# Reading the mutations of a nanobody against a phosphoesterase

The starting design is a nanobody modelled with all three CDR loops and part of its framework against a phosphoesterase from Thermodesulfobacteriota. All structures and binding effects here are computed, and only experiments could confirm them.

Target sequence: MLKIGVLSDTHIRQAMRHGDFLDALDGRLFRDAEVILHAGDLVDHDLLNIFAPRVVHAVRGNMDSPAVALPVRKVFEVSGFRFGLIHGWGPPEGLGTRVLREFDADSLDCLVYGHSHMPDCRRLNDMLLFNPGSATSPRGGFPPSVGMLEVDDSGIRGRIVSLDDQRF

Starting nanobody: QLQLVESGGGLVQPGGSLRLSCEASGFTSSFDADYWYRQAPGKQRELVAFILSSGITDYADSVKGRFTISRDNAKNTVYLQMNSLRPEDTAIYYCAKDAEVGGTTEQYWGKGTPVTVSS

Here is the predicted structure of the unmutated complex.
């Protein structure tokens, strides 16, 4: 079983000033994660370096610096399953459907998105649609959260991890 | 061999127009996204515009209303129409493309085309 840590909308402008939070995240919740996904709005690109040497996939959100060459959307494979990664845009209403249209030709097993700062974990037929929410700036009355995906021979399962329950 | 070639740069007076082209060759899959970046002397490279395979576009605030990104899929070419050019638009302009290779999105870059806006 492979574990994937999932972040979005962290909005951290100075990663070095969040060292205790990032160390707890890396050393506790994501300790056994072999892959890290970030669905955009980092904002400090150095945030991704704390997860080295693990594989990190990241995409551009609307608040990310124009100087950073992040892709707007990304597809990749983990354990033979196809993943899509995109930030998203526009209002939260219909966002999941809106971002899914960008991947109509890709035959995904899992689509990870962000932008709304609200968690989402839904299965659409054989595809998992997943938004980890925001660890630092939650919206819609949700607690701060991250995501965890678990991959084995039977497929992909996701869960939203509330940071209020994790004593951050 | 995967190549991106920009063209259409040059010297132009303030208020003028240029159309940049980025022609792709050696790619066998559809593109996920196309980008224009620019880099002025002594500055960091910055995103100018992008277009998704769906046709959705976005622009840097500094060029909104003056620049238009578009794509001709039949010619494997993306364009940047630059109108009302200003001296601060002087830079080397680079196209970039996201393309799936071996099941993974990879980003490819052209070598750049210089644009100079001066009297």
């Amino acid at each position: 079983m492979l574990k994937i840590g999932v972040l979005s909308d962290t909005h951290i402008r100075q990663a070095m000033r969040h060292g205790d939070f990032l160390d707890a995240l890396d050393g506790r919740l994501f300790r056994d994660a072999e892959v890290i996904l970030h669905a955009g709005d980092l904002v400090d690109h150095d945030l991704l370096n704390i997860f080295a040497p693990r594989v990190v996939h990241a995409v551009r959100g609307n608040m990310d610096s124009p100087a950073v060459a992040l892709p707007v959307r990304k597809v990749f494979e983990v354990s033979g399953f196809r993943f899509g990664l995109i930030h998203g845009w526009g209002p939260p209403e219909g966002l999941g459907t809106r971002v899914l249209r960008e991947f109509d030709a890709d035959s995904l097993d899992c689509l990870v998105y962000g932008h709304s700062h609200m968690p989402d974990c839904r299965r659409l037929n054989d595809m998992l649609l997943f938004n980890p929410g925001s660890a630092t700036s939650p919206r819609g009355g949700f607690p701060p959260s991250v995501g965890m995906l678990e991959v084995d021979d039977s497929g992909i399962r996701g869960r939203i991890v509330s940071l209020d329950d994790q004593r951050f | 061999q995967l190549q991106l070639v920009e063209s259409g740069g040059g010297l132009v007076q303030p208020g003028g127009s240029l159309r940049l082209s980025c022609e792709a060759s050696g790619f066998t899959s559809s593109f996920d996204a196309d980008y224009w970046y620019r880099q002025a002397p002594g500055k960091q490279r910055e995103l100018v515009a992008f277009i998704l395979s769906s046709g959705i576009t976005d622009y840097a605030d500094s060029v909104k209303g003056r620049f238009t990104i578009s794509r001709d899929n039949a010619k494997n070419t993306v364009y940047l129409q630059m109108n009302s050019l200003r001296p601060e638009d002087t830079a080397i302009y680079y196209c970039a493309k996201d393309a799936e290779v071996g099941g993974t999105t990879e980003q490819y870059w052209g070598k750049g085309t210089p644009v100079t806006v001066s009297s």

Numbering is sequential along each chain, and mutations are always in the binder. The binder's Tyr35, Phe50 and Leu52 gather around target Val72, while its framework rests on the loop around target Pro66. Binder Asp32 and Glu100 form salt bridges with target Arg73 and Arg82, respectively.

## Asp32Gln + Asp98Met + Gly103Asp

What follows from removing two acids and adding another?

Predicted binding is greatly reduced, and no reliable pose emerges. Neutral glutamine cannot keep Asp32's salt bridge to target Arg73, which may contribute.

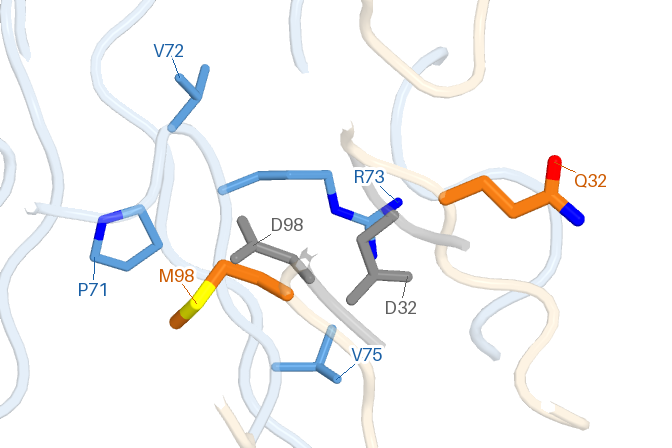
Asp98Met and Asp32Gln overlaid on the earlier pose near target Arg73, with old side chains gray, new ones orange and target residues blue. Each close-up shows one of several predicted models, with close polar atoms joined by dashes; a bond that most other predictions lack is treated as absent in the text.

## Tyr35Trp + Leu52Phe

Do larger aromatics suit these positions?

The pair is computed to be strongly unfavorable, leaving the binder's placement uncertain. Both original residues pack against target Val72, where extra bulk may not fit.

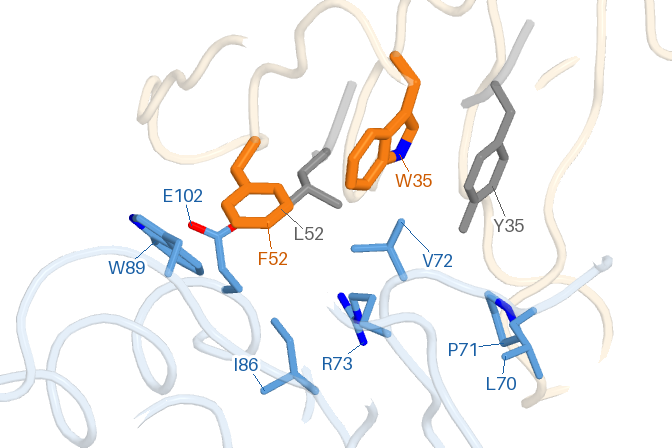
Tyr35Trp and Leu52Phe around target Val72, Trp89 and Glu102.

## Leu52Lys + Ser54Asp

How does CDR2 take two new charges?

Predicted binding is sharply reduced, with no dependable pose. Lysine may be too polar for Leu52's place on target Val72, and aspartate could repel target Glu102, Ser54's hydrogen-bond partner.

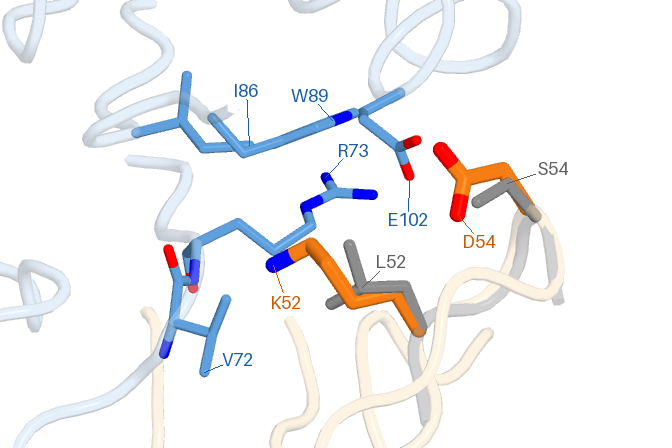
Leu52Lys and Ser54Asp overlaid on the earlier pose near target Val72 and Glu102.

## Phe31Arg + Gln107Met

What do arginine in CDR1 and methionine in CDR3 bring?

Predicted binding is improved, making this the best design so far. Phe31 has no steady contact, whereas Arg31 packs against target Ala105 and makes a backbone hydrogen bond to target Arg73, although Asp32's salt bridge disappears. Nearby target acids may welcome the positive charge. Residue 107 stays peripheral, and both mutations carry forward.

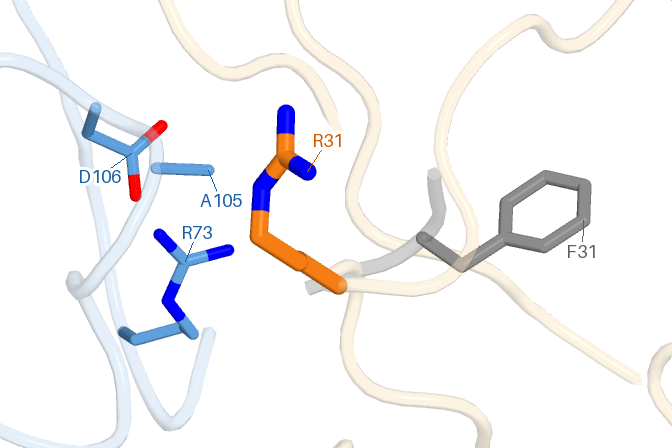
Phe31Arg near target Arg73, Ala105 and Asp106, with the old binder overlaid on the new pose.

## Arg31Met + Gly103Asp

What if the loops become more negative?

The change is computed to be highly unfavorable, and the binder cannot be reliably placed. Methionine removes Arg31's charge, while the new aspartate might repel nearby target Glu77.

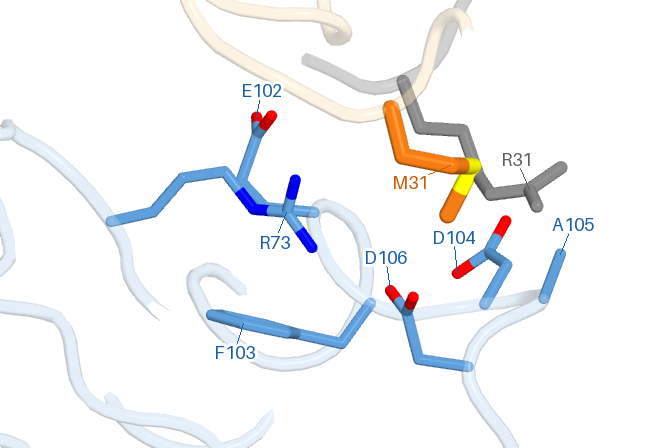
Arg31Met overlaid on the earlier pose near target Arg73, Asp104 and Asp106.

## Ala33Ile + Glu100Asp

How do a larger hydrophobe and a shorter acid fare?

They greatly reduce predicted binding. Ile33 gains packing on target Val72 and Arg73, and Asp100 keeps the bridge to target Arg82. However, binder Leu52 loses target Val72, perhaps crowded out by isoleucine.

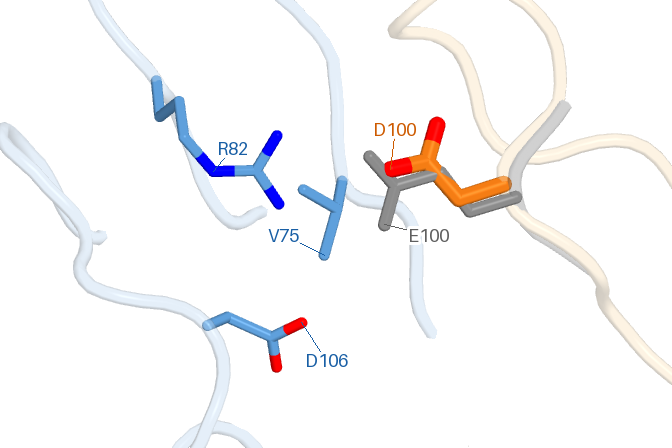
Glu100Asp beside target Val75, Arg82 and Asp106.

## Tyr35Arg + Ser54Thr

Can arginine and threonine stand in here?

Predicted binding is much reduced. Residue 35's hydrogen bond moves from the backbone of target Val72 to that of Leu70, while Thr54 still bonds to target Glu102. Binder Tyr37 and Trp109 lose target Ala69, and Leu52 loses target Val72, suggesting wider disruption.

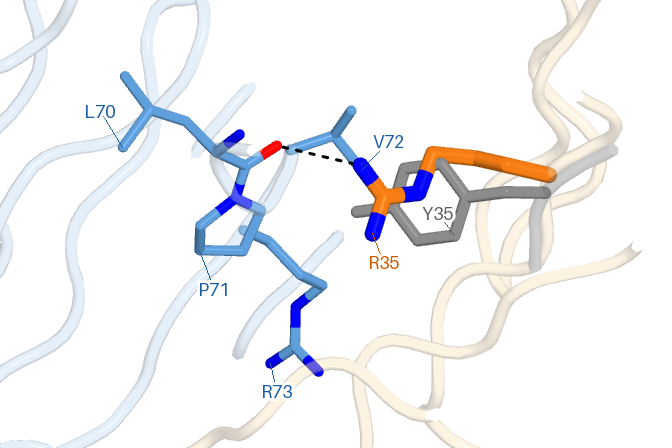
Tyr35Arg beside target Leu70 and Val72.

## Ser53Arg + Ile56Val

What happens when one CDR2 residue grows and another shrinks?

Predicted binding is essentially unchanged, and neither mutation is kept. Ser53's hydrogen bond to target Glu102 goes, so it may be dispensable, while Val56 preserves packing against target Trp89.

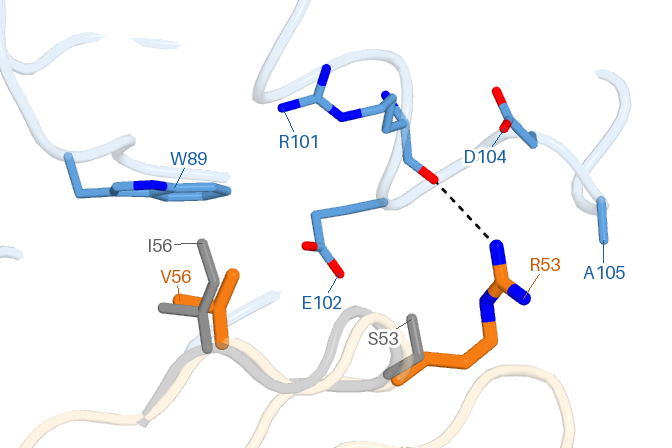
Ser53Arg and Ile56Val near target Trp89, Arg101 and Glu102.

## Ser54Asn + Ile56Leu

Do two conservative swaps matter?

Together they are computed to be unfavorable. Asn54 still hydrogen-bonds to target Glu102 and Leu56 still meets target Trp89, so the contacts leave this unexplained.

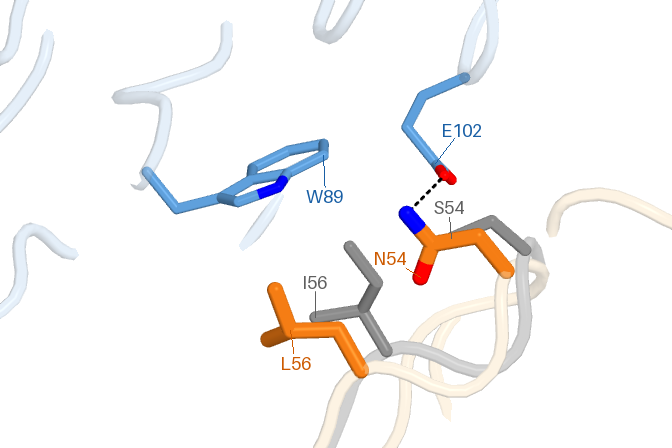
Ser54Asn and Ile56Leu beside target Glu102 and Trp89.

## Phe50Glu + Leu52Ile + Gly103Asn

What comes of introducing an acid, an isomer and an amide?

Predicted binding is severely reduced, without a credible pose. Phe50 and Leu52 both cover target Val72, and burying a charge against that nonpolar residue is plausibly costly.

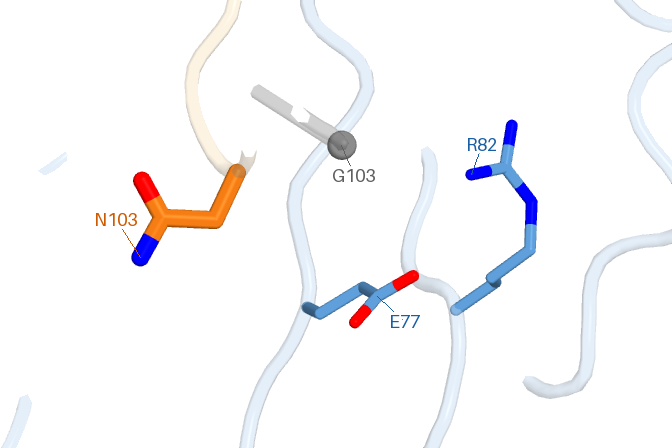
Gly103Asn overlaid on the earlier pose near target Glu77 and Arg82.

## Arg31Ile + Glu100Gln + Thr104Ile

How do less charged loops behave?

This mutant is computed to be very unfavorable. Ile31 makes no steady contact, and Gln100 trades the salt bridge with target Arg82 for a hydrogen bond to target Asp106. Binder Ile104 stays marginal. Asp32 regains its salt bridge, apparently without compensating.

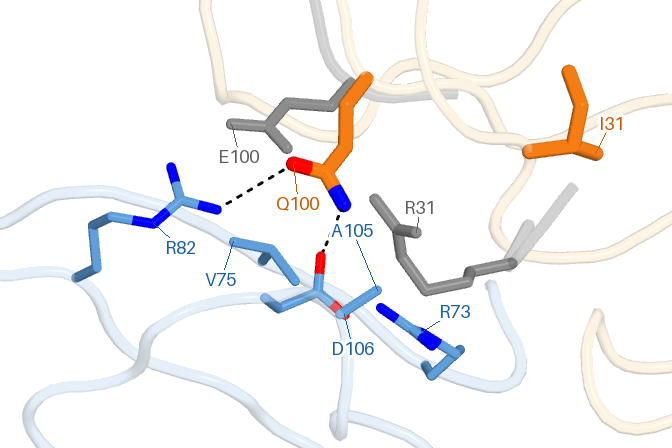
Glu100Gln and Arg31Ile near target Arg73, Arg82 and Asp106.

## Arg31Phe + Asp32Ser

What if phenylalanine returns beside a serine?

Predicted binding is reduced. Phe31 retains arginine's contacts with target Arg73 and Ala105, and residue 32 still only grazes the target, so contacts offer no explanation.

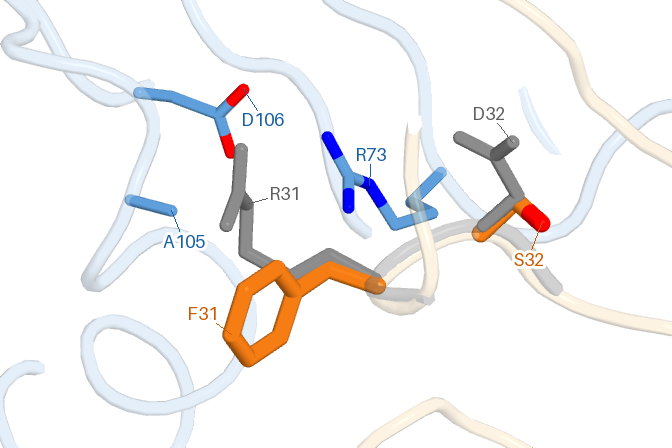
Arg31Phe and Asp32Ser near target Arg73 and Ala105.

## Ser54Lys + Glu100Met

What results from adding a base and removing an acid?

The combination is computed to be unfavorable. Lys54 bridges to target Asp104, and Met100 packs against target Val75. These contacts may not repay the loss of Ser54's hydrogen bond to target Glu102 and Glu100's bridge to target Arg82.

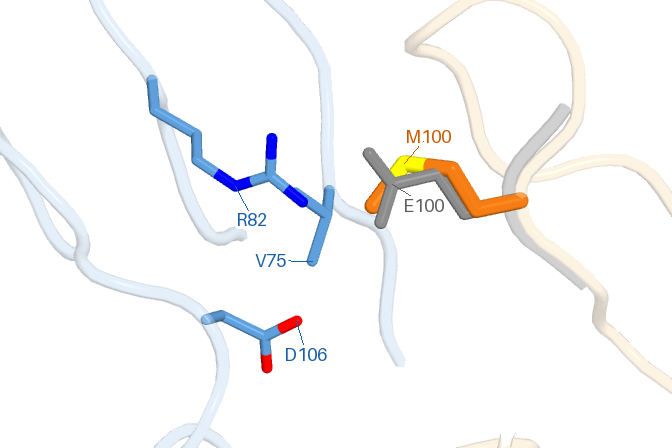
Glu100Met beside target Val75, Arg82 and Asp106.

## Arg31Ser + Ile56Asn + Thr104Asp

How does a small polar substitution in each loop play out?

A large reduction in predicted binding follows, with no trustworthy pose. Serine lacks arginine's reach and charge, and asparagine probably suits target Trp89 less than isoleucine does.

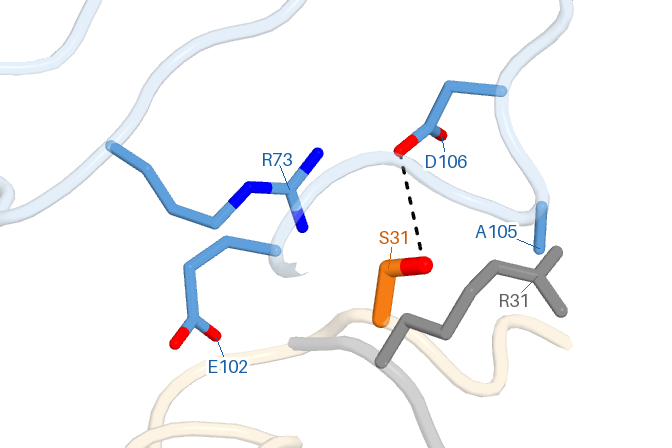
Arg31Ser near target Arg73, Glu102 and Ala105.

## Ser29Phe + Phe50Trp + Met107Gln

What do more aromatic bulk and a restored glutamine do?

They are computed to be favorable, and this becomes the best design so far. Trp50 keeps the contact with target Val72, perhaps covering it better, while Phe29 has no steady contact and Gln107 only brushes target Ala69. Binder Leu52 gains packing on target Arg73 as Arg31 loses its hydrogen bond there. No single mutation can be credited.

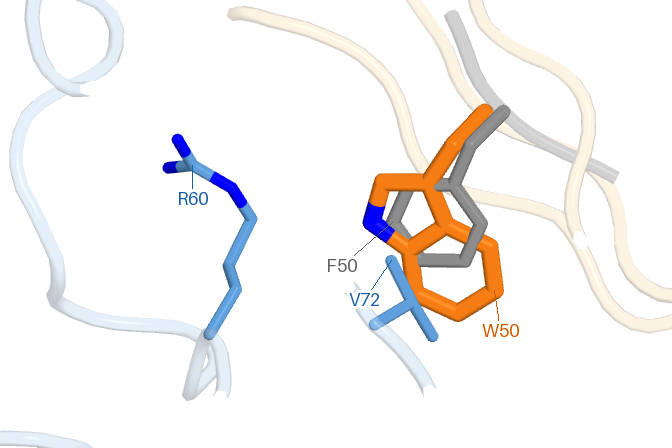
Phe50Trp beside target Arg60 and Val72.

## Arg31Ser + Gly103Ile + Gln107Thr

What if arginine is shortened while CDR3 gains branched residues?

Predicted binding is greatly reduced. In the best design so far, Arg31 packs against target Arg73 and Glu102 and bridges to target Asp104. Ser31 offers just a backbone hydrogen bond to target Arg73, and Ile103's new packing on target Glu77 seems insufficient to compensate.

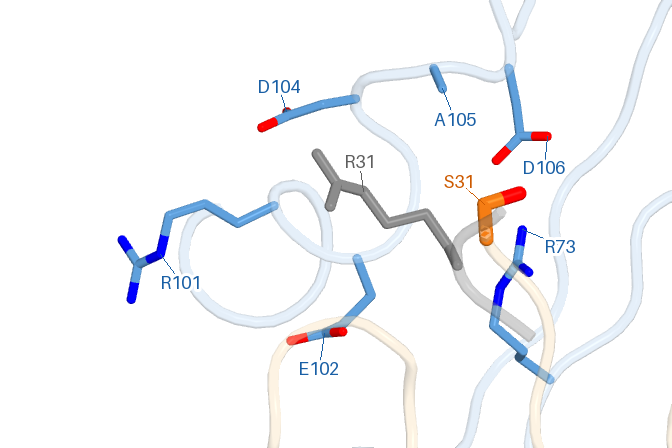
Arg31Ser near target Arg73, Glu102 and Asp104.

## Arg31Phe + Trp50Phe + Thr104Asn

How do both original phenylalanines fare alongside an asparagine?

The mutant shows reduced predicted binding. Phe50 still meets target Val72 and Asn104 gains packing on target Phe76, but Phe31 has no steady contact. Losing the bridge to target Asp104 is one possible cause.

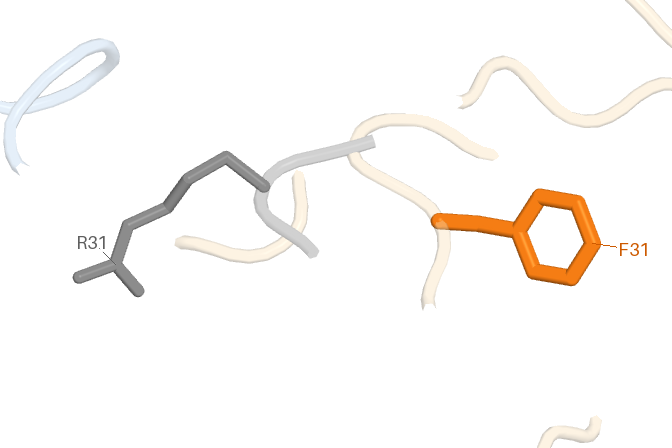
Arg31Phe with the old binder overlaid on the new pose and no target residue close enough to draw.

## Ile56Phe + Asp98Leu

Do these sites accept larger nonpolar residues?

The pair is computed to be strongly unfavorable, and its pose is unresolved. Phenylalanine may crowd target Trp89, where Ile56 rests. Asp98 hardly contacts the target, so it might instead support CDR3's shape.

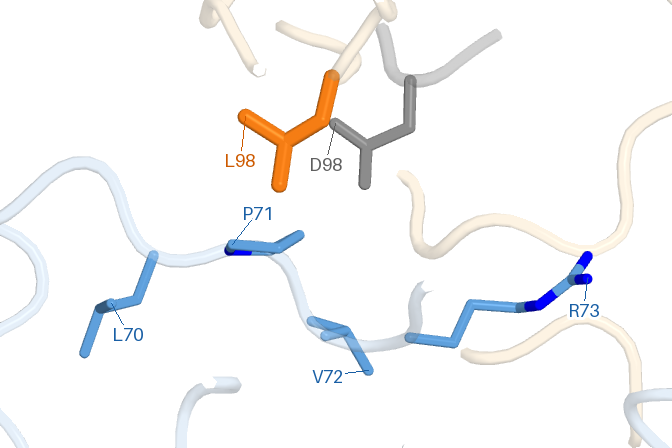
Asp98Leu near target Pro71, Val72 and Arg73.

## Ser29Phe + Phe31Arg + Phe50Trp

The best design overall carries these three net mutations, and its predicted binding is greatly improved over the start.

Final nanobody: QLQLVESGGGLVQPGGSLRLSCEASGFTFSRDADYWYRQAPGKQRELVAWILSSGITDYADSVKGRFTISRDNAKNTVYLQMNSLRPEDTAIYYCAKDAEVGGTTEQYWGKGTPVTVSS

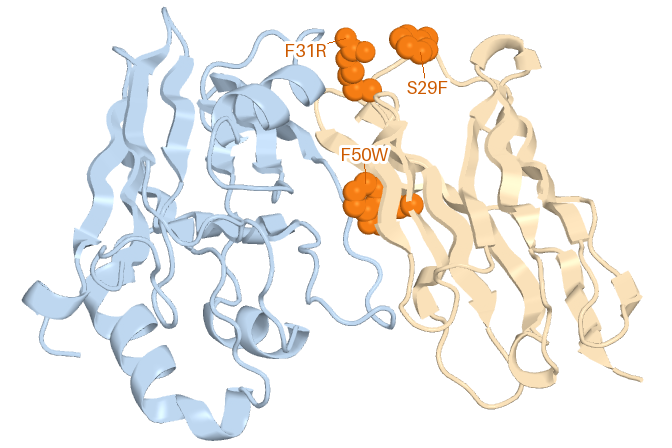
The final complex, with the target pale blue, the binder pale orange and side chains that differ from the start as orange spheres.

Because mutations always come in groups, preferences at single positions are inferences. The predictions favor an aromatic and aliphatic cluster of binder Tyr35, Trp50 and Leu52 around target Val72, with a modest hydrophobe at position 56 against target Trp89. Framework Tyr37 and Trp109 cover target Ala69, while binder Leu47 and Thr105 pair their backbones with target Pro66 and Val75, respectively.

Around this core, they favor arginine at 31 facing target Asp104, serine at 54 bonding to target Glu102, and glutamate at 100 bridging to target Arg82. They argue against replacing binder Tyr35, Leu52, Asp98 or Gly103, and against placing new acids beside the target's nonpolar Val72 or its acidic Glu77 and Glu102.